# Mutating a nanobody against acyl carrier protein

Target, a eukaryotic acyl carrier protein: MQAVRAAVLKRMRVGVTAPWVQAPVVTNASRLFSAEAHGTYLDKHVVTDRVLSVVKKMQKVDSAKVTPNAHFQNDLGLDSLDTVEVVMAFEEEFAIEIPDADADKITSCADAIEYIASQPRAK

Starting nanobody, numbered sequentially along the chain: QLQLVESGGGLVQAGGSMRLSCAASRNIRKYIMGWHRQAPGKQRELVAKIADRGDKYADSVKGRFTISRDNTKNTVYLQMNSLKVEDTAVYYCAAYRYLSEDYYWGQGTQVTVSS

Predicted complex (target, then binder):
Amino acid sequence: MQAVRAAVLKRMRVGVTAPWVQAPVVTNASRLFSAEAHGTYLDKHVVTDRVLSVVKKMQKVDSAKVTPNAHFQNDLGLDSLDTVEVVMAFEEEFAIEIPDADADKITSCADAIEYIASQPRAK
Amino acid sequence: QLQLVESGGGLVQAGGSMRLSCAASRNIRKYIMGWHRQAPGKQRELVAKIADRGDKYADSVKGRFTISRDNTKNTVYLQMNSLKVEDTAVYYCAAYRYLSEDYYWGQGTQVTVSS
């Protein structure tokens, strides 16, 4: 219950209580950090499927060319405004806001997948 | 429901300029905004569209028309320069979100270019 024995835990790890005292404390800190940082993230496979689905809805895009690594301009023939539109569609699909600095770095399906998978508020 | 109201249309001589405005009833930041036009007997066509970053123009108006937006006033503008008789049409403001099937349209404003 208490971190009652912080100094004692260092010496008593061996002699007083089951290893659960030390493991839970370290594990809790590590687990809490992981849970808080990653507990709301979408599964990357789900993000991939939904990103590709959004891109395939674009009128000028050949669905057969839409792969997880497809580059918007080089592979899919999208111009600069098309890229802005597809990023806005990602914002709509995943219910997030993508700052301009981050949006500028999203030039491929892979970039979008990595960015969205890292967003704790993506739905 | 987003409502769009155009203003600024009228009669202008060829070679002249005109500025259209489109006031939206709510925040337009997440919308793609556009101007379309429909000449008599023709299909409605895109003139220009603008997102939060970037714009695009029909080839027939490039270099003559400029679309802009002011998100703080929820207003979109179309500055039309070097007007030609063939620019005569009803001009409509439009708004959409990319994945939505719903377009929102204004009632239109007449632009007439006389020679």
């Amino acid at each position: 219950m208490q971190a009652v024995r912080a100094a004692v835990l260092k010496r008593m790890r061996v002699g007083v209580t089951a290893p659960w005292v030390q493991a839970p404390v370290v594990t809790n800190a590590s687990r809490l950090f992981s849970a808080e940082a990653h507990g709301t993230y979408l599964d990357k496979h789900v993000v991939t499927d939904r990103v590709l689905s959004v891109v395939k809805k674009m009128q000028k895009v050949d669905s057969a060319k839409v792969t997880p690594n497809a580059h918007f301009q080089n592979d899919l023939g999208l111009d600069s405004l098309d890229t802005v539109e597809v990023v806005m569609a990602f914002e709509e699909e995943f219910a997030i806001e993508i700052p301009d600095a981050d949006a500028d770095k999203i030039t491929s399906c892979a970039d979008a997948i990595e960015y969205i998978a890292s967003q704790p508020r993506a739905k | 429901q987003l409502q769009l109201v155009e203003s600024g249309g009228g009669l202008v001589q060829a070679g002249g300029s005109m500025r259209l405005s489109c006031a939206a009833s709510r925040n337009i930041r997440k919308y793609i905004m556009g101007w379309h036009r429909q000449a008599p007997g023709k299909q409605r066509e895109l003139v220009a569209k603008i997102a939060d970053r970037g714009d695009k123009y029909a080839d027939s108006v490039k270099g003559r028309f400029t679309i802009s937006r002011d998100n703080t006033k929820n207003t979109v503008y179309l500055q039309m320069n070097s007007l030609k008789v063939e620019d005569t049409a009803v001009y409509y403001c439009a708004a959409y979100r990319y994945l939505s099937e719903d377009y929102y349209w204004g009632q239109g404003t007449q632009v007439t270019v006389s020679s």

All structures and outcomes below are computed from a model, so they are plausible but have not been measured.

## Y31F+D52E+R53L

Binder Y31, in CDR1, grazes target M88. In CDR2, D52 sits near the like-charged target D100, while R53 lies against target V84 and forms salt bridges with target D100 and D104.

The variant is predicted to bind far worse than the start, which remains the working design. The model finds no reliable binding pose. Removing a positive charge while keeping a negative one beside an acidic patch may contribute, but the mutations cannot be judged separately.

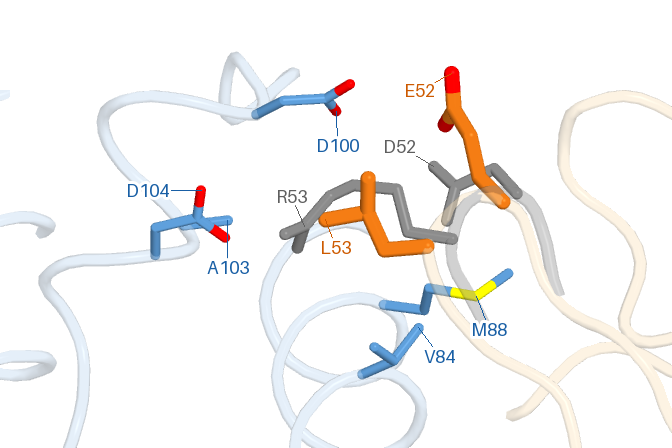
R53L and D52E near target V84, D100 and D104, with old side chains in gray, new ones in orange and target residues in blue. Only one of the repeated predictions is pictured each time, with dashes for its possible hydrogen bonds; some don't hold up in repeat predictions, and the text doesn't count them.

## I32K

In CDR1, binder I32 rests against target E85 and M88. Lysine here is expected to reduce affinity sharply, and the complex cannot be modelled with confidence. Although lysine could pair with the glutamate, the site probably needs a branched, nonpolar side chain against the methionine.

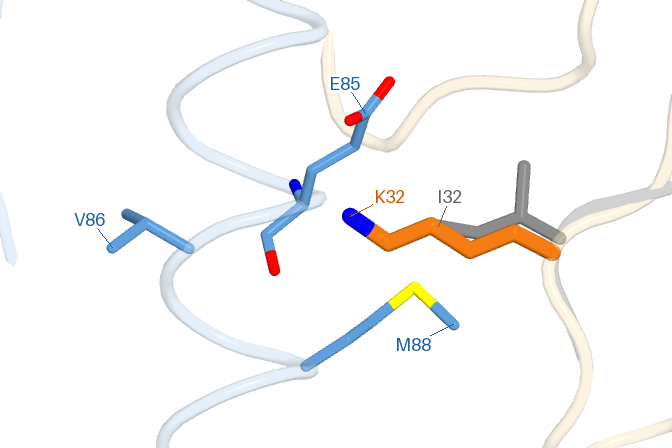
I32K overlaid on the working design's pose, beside target E85 and M88.

## A51Y+D55V+L99Y

In CDR2, binder A51 contacts target M88, and D55 brushes target L81. In CDR3, L99 nestles among target V54, A89, E92 and E93, its backbone hydrogen-bonded to E92.

The combination is computed to be highly unfavorable and yields no dependable pose. Either tyrosine may be too bulky for the space it inherits.

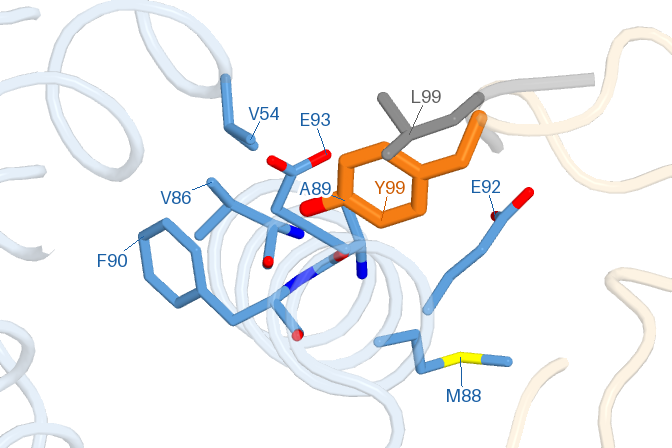
L99Y superimposed on the working design's pose, among target V54, A89, E92 and E93.

## K30N+K49L+S100Y

Binder K30, in CDR1, forms a salt bridge with target E97. K49, in CDR2, pairs with target E85 and leans on L81, while S100, in CDR3, only skims target E92.

This variant is predicted to bind much worse, and its placement is uncertain. Losing lysines that pair with target glutamates is a plausible cause, though the added tyrosine could also interfere.

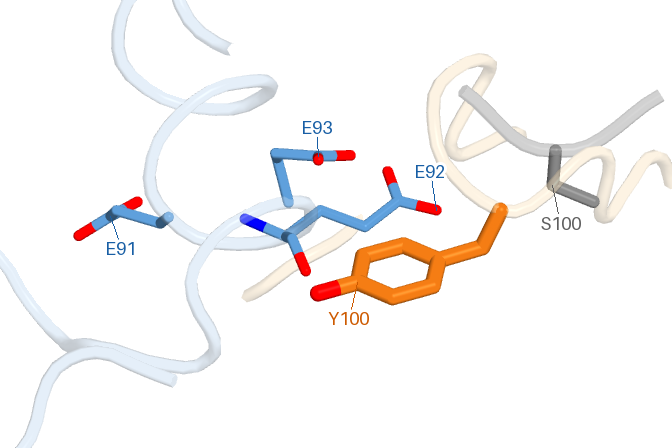
S100Y overlaid on the working design's pose, near target E91, E92 and E93.

## Y98D

Binder Y98, in CDR3, lies against target M58 and A89 and hydrogen-bonds to the M58 backbone. Aspartate is predicted to be strongly deleterious, leaving no credible pose. It probably both gives up nonpolar contact and brings negative charge close to target E85 and E92.

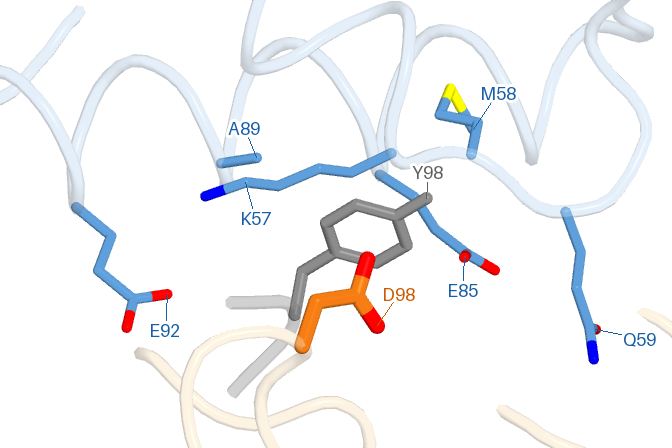
Y98D superimposed on the working design's pose, near target M58, E85, A89 and E92.

## G54V+D55A

Binder G54 and D55, neighbors in CDR2, each make only glancing contact with target L81. Together the mutations are expected to enhance affinity, and this variant becomes the working design.

Binder V54 now fits against target S80, L81 and V84, while binder A55 has no lasting contact. Target V84 also gains contact with binder A51 and loses it with R53. Valine plausibly helps by covering a nonpolar patch, although removing an aspartate near an acidic target may matter too.

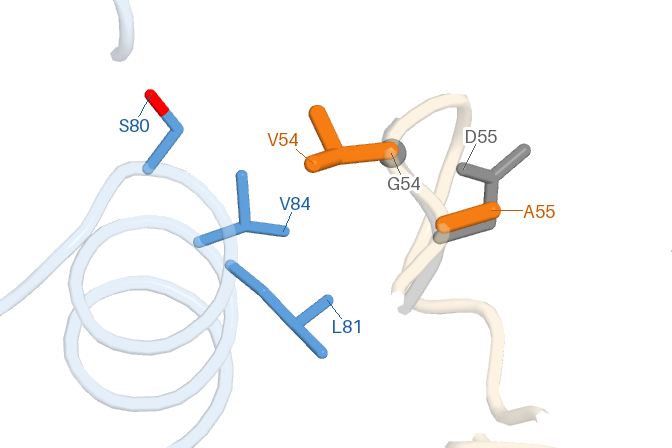
G54V and D55A beside target S80, L81 and V84.

## Y31R

Binder Y31 has only a marginal contact with target M88. Arginine in its place is computed to be very unfavorable, and no trustworthy pose emerges. So light a contact does not explain the loss; the aromatic ring may support the shape of CDR1.

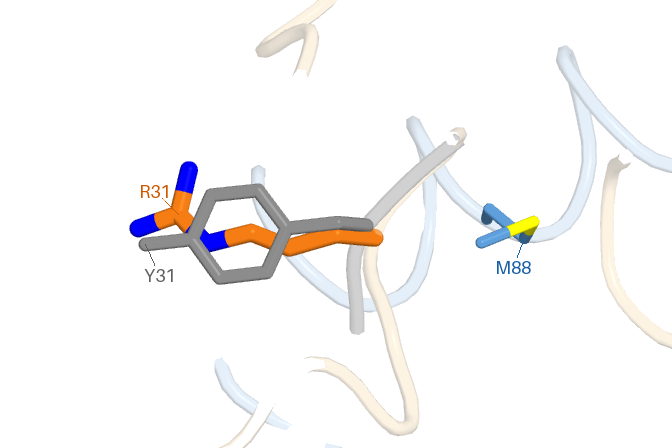
Y31R next to target M88.

## R53H

In the working design, binder R53 forms a salt bridge with target D100. Histidine is predicted to be roughly neutral and is not carried forward.

Binder H53 just reaches target D100, and binder S100 gains a hydrogen bond to target E92. The salt bridge seems dispensable in this setting, or else the new bond offsets its loss.

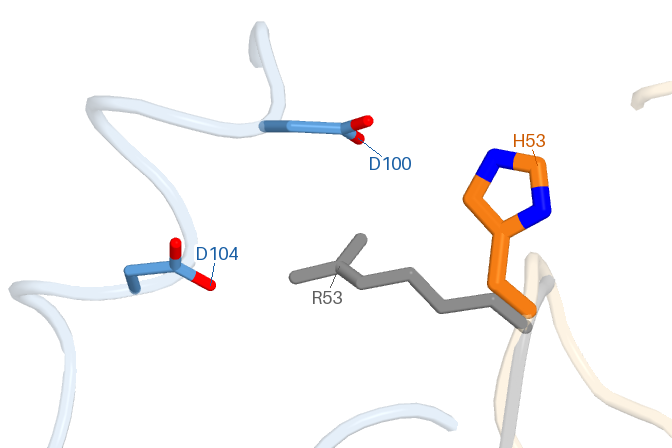
R53H near target D100 and D104.

## L99G

Binder L99 sits among target V54, A89, E92 and E93. With glycine there, the nanobody is predicted to bind far worse and has no well-defined pose. Removing the side chain probably strips away a hydrophobic anchor and may also loosen CDR3.

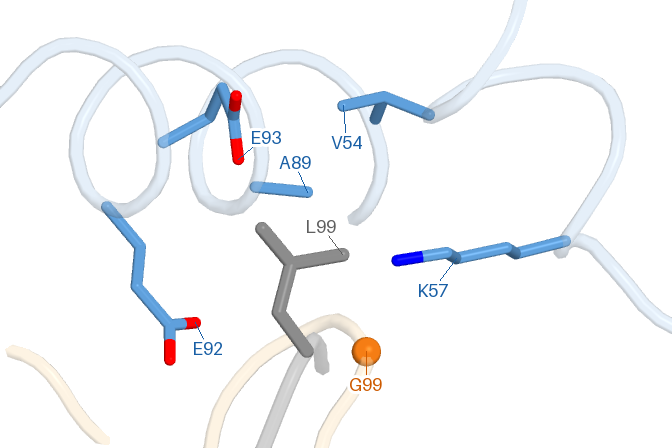
L99G overlaid on the working design's pose, among target V54, A89, E92 and E93.

## D52R

Binder D52 holds its negative charge close to target D100. Reversing that charge is expected to enhance affinity greatly, and D52R joins G54V+D55A in the working design.

R52 forms salt bridges with target E91 and D100, hydrogen-bonds to the backbone of target I98, and lies along target V84 and M88. Elsewhere, binder R29 pairs with target E91 and contacts E97, and binder Y98 bonds to the backbone of target Q59. Arginine likely turns repulsion into attraction, while its long stem suits the nonpolar surface nearby.

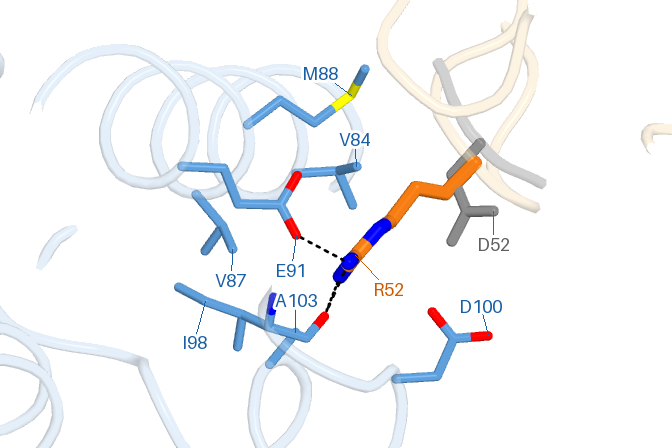
D52R among target V84, M88, E91, I98 and D100.

## R52L+S100K

Binder R52 links target E91, D100 and the I98 backbone, while binder S100 hydrogen-bonds to target E92. The pair of mutations is predicted to be severely deleterious.

L52 keeps the contacts with target V84 and M88 but none of the polar bonds. Target E92 scarcely meets binder K100 and loses its bond to the binder's L99 backbone. Nonpolar contact apparently cannot replace these interactions, though the cost may be shared between the sites.

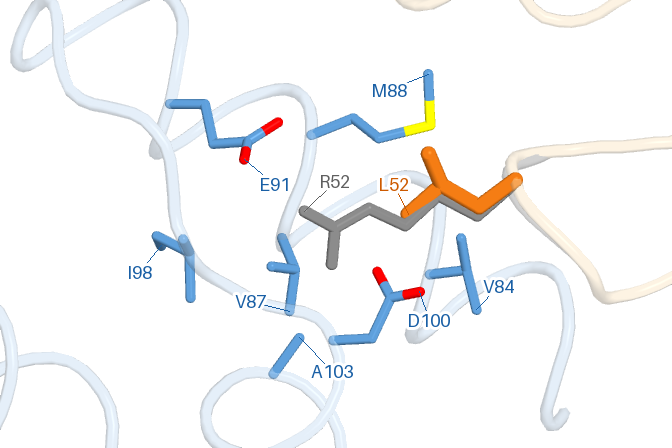
R52L near target V84, M88, E91 and D100.

## V54F+R97K

Binder V54 covers target S80, L81 and V84, and R97, in CDR3, rests on target E92. The variant is predicted to bind worse than the working design.

F54 touches the same patch, and K97 adds a salt bridge with target E92. However, binder A51 loses target V84, and hydrogen bonds from binder Y98 and L99 to target Q59 and E92 disappear. The larger ring may displace its neighbors, but its effect is not isolated.

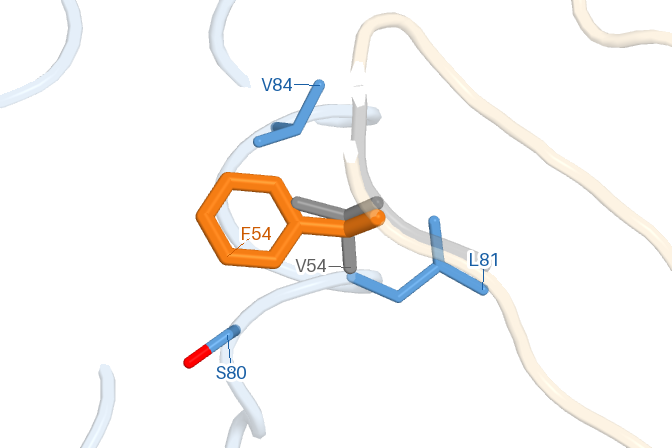
V54F against target S80, L81 and V84.

## Y96R+R97G+Y98P

In CDR3, binder Y96 has no persistent target contact, and R97 leans on target E92. Binder Y98 contacts target K57, M58 and A89 and hydrogen-bonds to the K57 and Q59 backbones. The combination is computed to be favorable, and all three mutations enter the working design.

R96 forms a salt bridge with target E85, taking over from binder K49. G97 makes no stable contact, while P98 settles against target E85, M88, A89 and E92. Binder L99 gains target K57 and M58 but loses its backbone bond to E92. Flexible glycine beside rigid proline may reshape the loop to fit the target helix, although no single mutation can be credited.

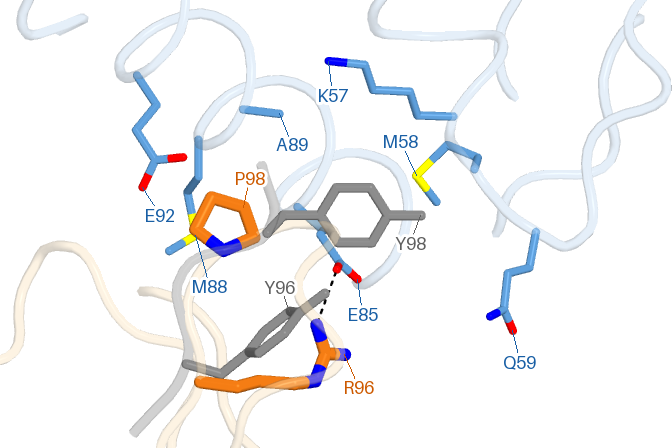
Y98P and Y96R near target M58, E85, M88, A89 and E92.

## R52Y+A55V

Binder R52 engages target V84, E91, D100 and the I98 backbone, while binder A55 now brushes target L81. These mutations are expected to reduce affinity.

Y52 lies on target V84 and M88 and hydrogen-bonds to E91. V55 has no steady partner, and binder A51 loses target L81 and V84. The missing salt bridges are the likeliest cause, since a neutral hydroxyl cannot balance the acidic patch.

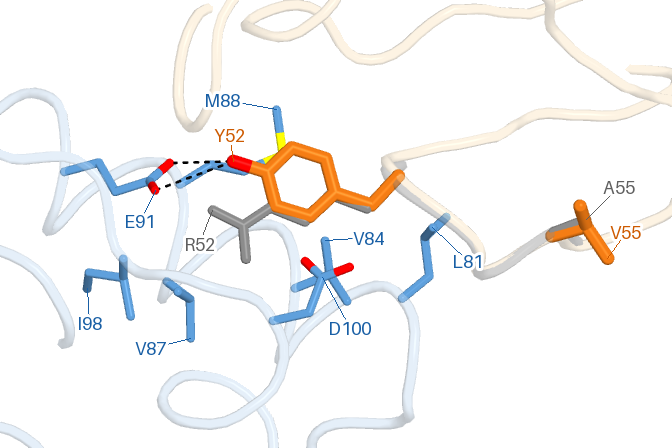
R52Y and A55V with target L81, V84, M88, E91 and D100.

## I32K+I50F+P98N

Binder I32 and P98 both contact target E85 and M88, with P98 also reaching A89 and E92. I50, in CDR2, grazes target L81. The variant is predicted to bind much worse.

K32 forms a salt bridge with target E85 but leaves M88, and F50 has no sustained contact. N98 bonds to the backbone of target E85 but gives up A89 and E92. The new polar bonds seem a poor exchange for close nonpolar packing, consistent with I32K alone.

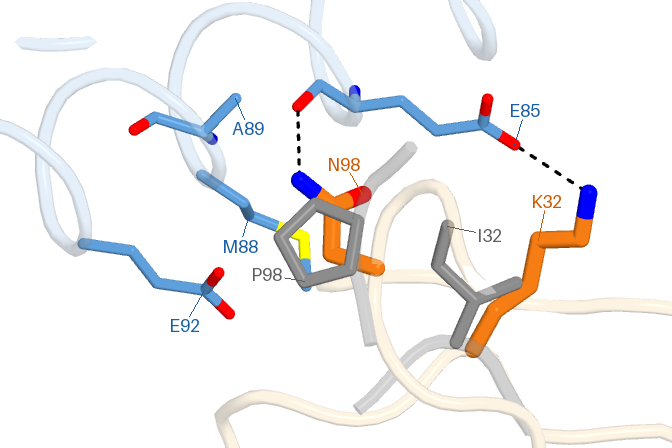
P98N and I32K beside target E85, M88, A89 and E92.

## R52F+P98R

Binder R52 pairs with target E91 and D100, and binder P98 sits against the target helix from E85 to E92. Replacing both is computed to be strongly unfavorable, and the model cannot place the nanobody reliably. Phenylalanine cannot form salt bridges, and arginine may fit poorly in proline's compact site; either could account for the loss.

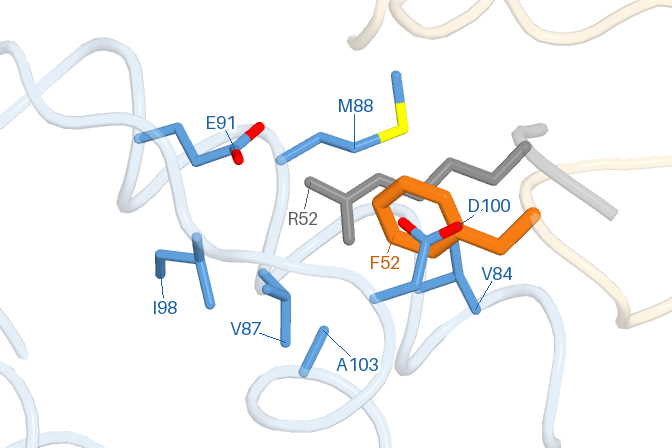
R52F among target V84, M88, E91 and D100.

## L99Y

Binder L99 now contacts target V54, K57, M58, E85 and A89, with a backbone hydrogen bond to E85. Tyrosine is predicted to be deleterious.

Y99 retains target V54, K57 and A89 and adds E92, but loses M58 and E85, including the backbone bond. Leucine's size and shape appear to suit this site better than either a large ring or glycine.

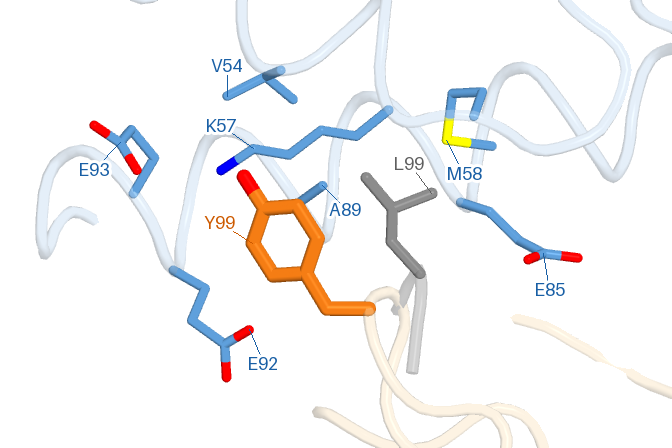
L99Y near target V54, K57, M58, E85, A89 and E92.

## I32V+R96F

Binder I32 rests on target E85 and M88, and binder R96 forms a salt bridge with that same glutamate. The pair is expected to reduce affinity.

V32 keeps isoleucine's partners, whereas F96 hardly reaches target E85, which pairs with binder K49 again. Binder P98 loses target A89, and binder L99 shifts from target K57 and M58 toward E92 and E93. Arginine may help hold CDR3 in position, though the smaller valine could contribute to the loss.

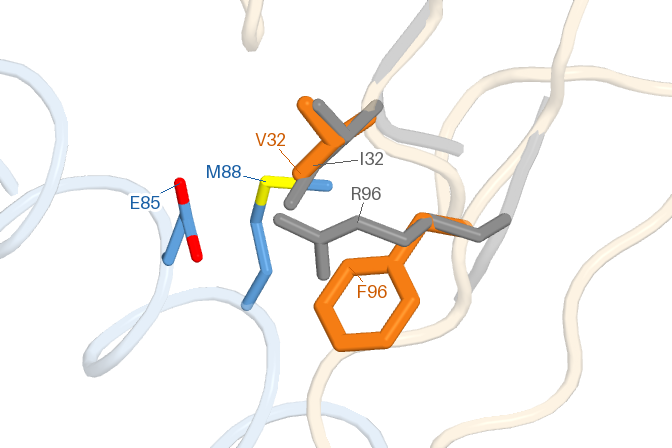
I32V and R96F beside target E85 and M88.

## The final design

The best design overall carries D52R+G54V+D55A+Y96R+R97G+Y98P. It is predicted to bind far better than the start, and its interface is modelled with confidence.

Final nanobody: QLQLVESGGGLVQAGGSMRLSCAASRNIRKYIMGWHRQAPGKQRELVAKIARRVAKYADSVKGRFTISRDNTKNTVYLQMNSLKVEDTAVYYCAARGPLSEDYYWGQGTQVTVSS

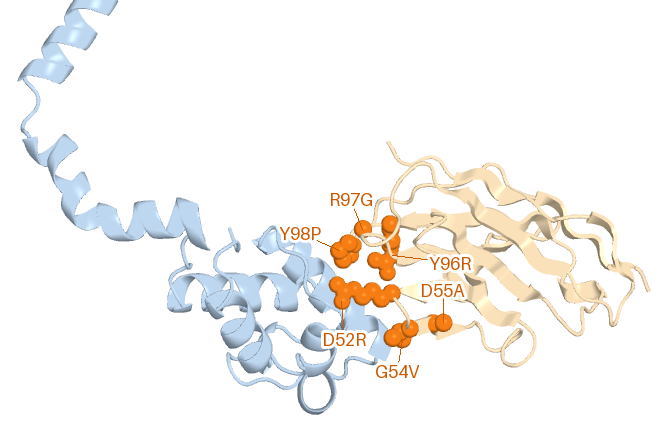
The whole final complex, with the target in pale blue, the binder in pale orange and side chains that differ from the start as orange spheres.

## What this target wants from a binder

The predictions favor well-placed positive charges facing the target's acidic residues. The clearest case is binder R52, which reaches target E91 and D100 and the I98 backbone. Binder R96 pairs with target E85, R29 with target E91, and K56 with target D79. Binder R53 meets target D100 and D104, although histidine appears tolerable there in an earlier design.

Against the target's helices, the predictions favor nonpolar side chains of modest size: binder I32 on target M88, binder A51 and V54 on target L81 and V84, and binder L99 among target V54, M58 and A89. Binder P98 fits beside target M88 and A89, with its support coming from the combination with R96 and G97.

The predictions argue against acidic residues at binder positions 52 and 98, and against glycine or tyrosine at 99. Variants with aromatic rings at 51 or 54, or an uncharged replacement for R52, also fare worse, though always alongside other mutations. Positive charge is not welcome everywhere, as Y31R and I32K show. It appears to help where it reaches a carboxylate while leaving the nonpolar contacts intact.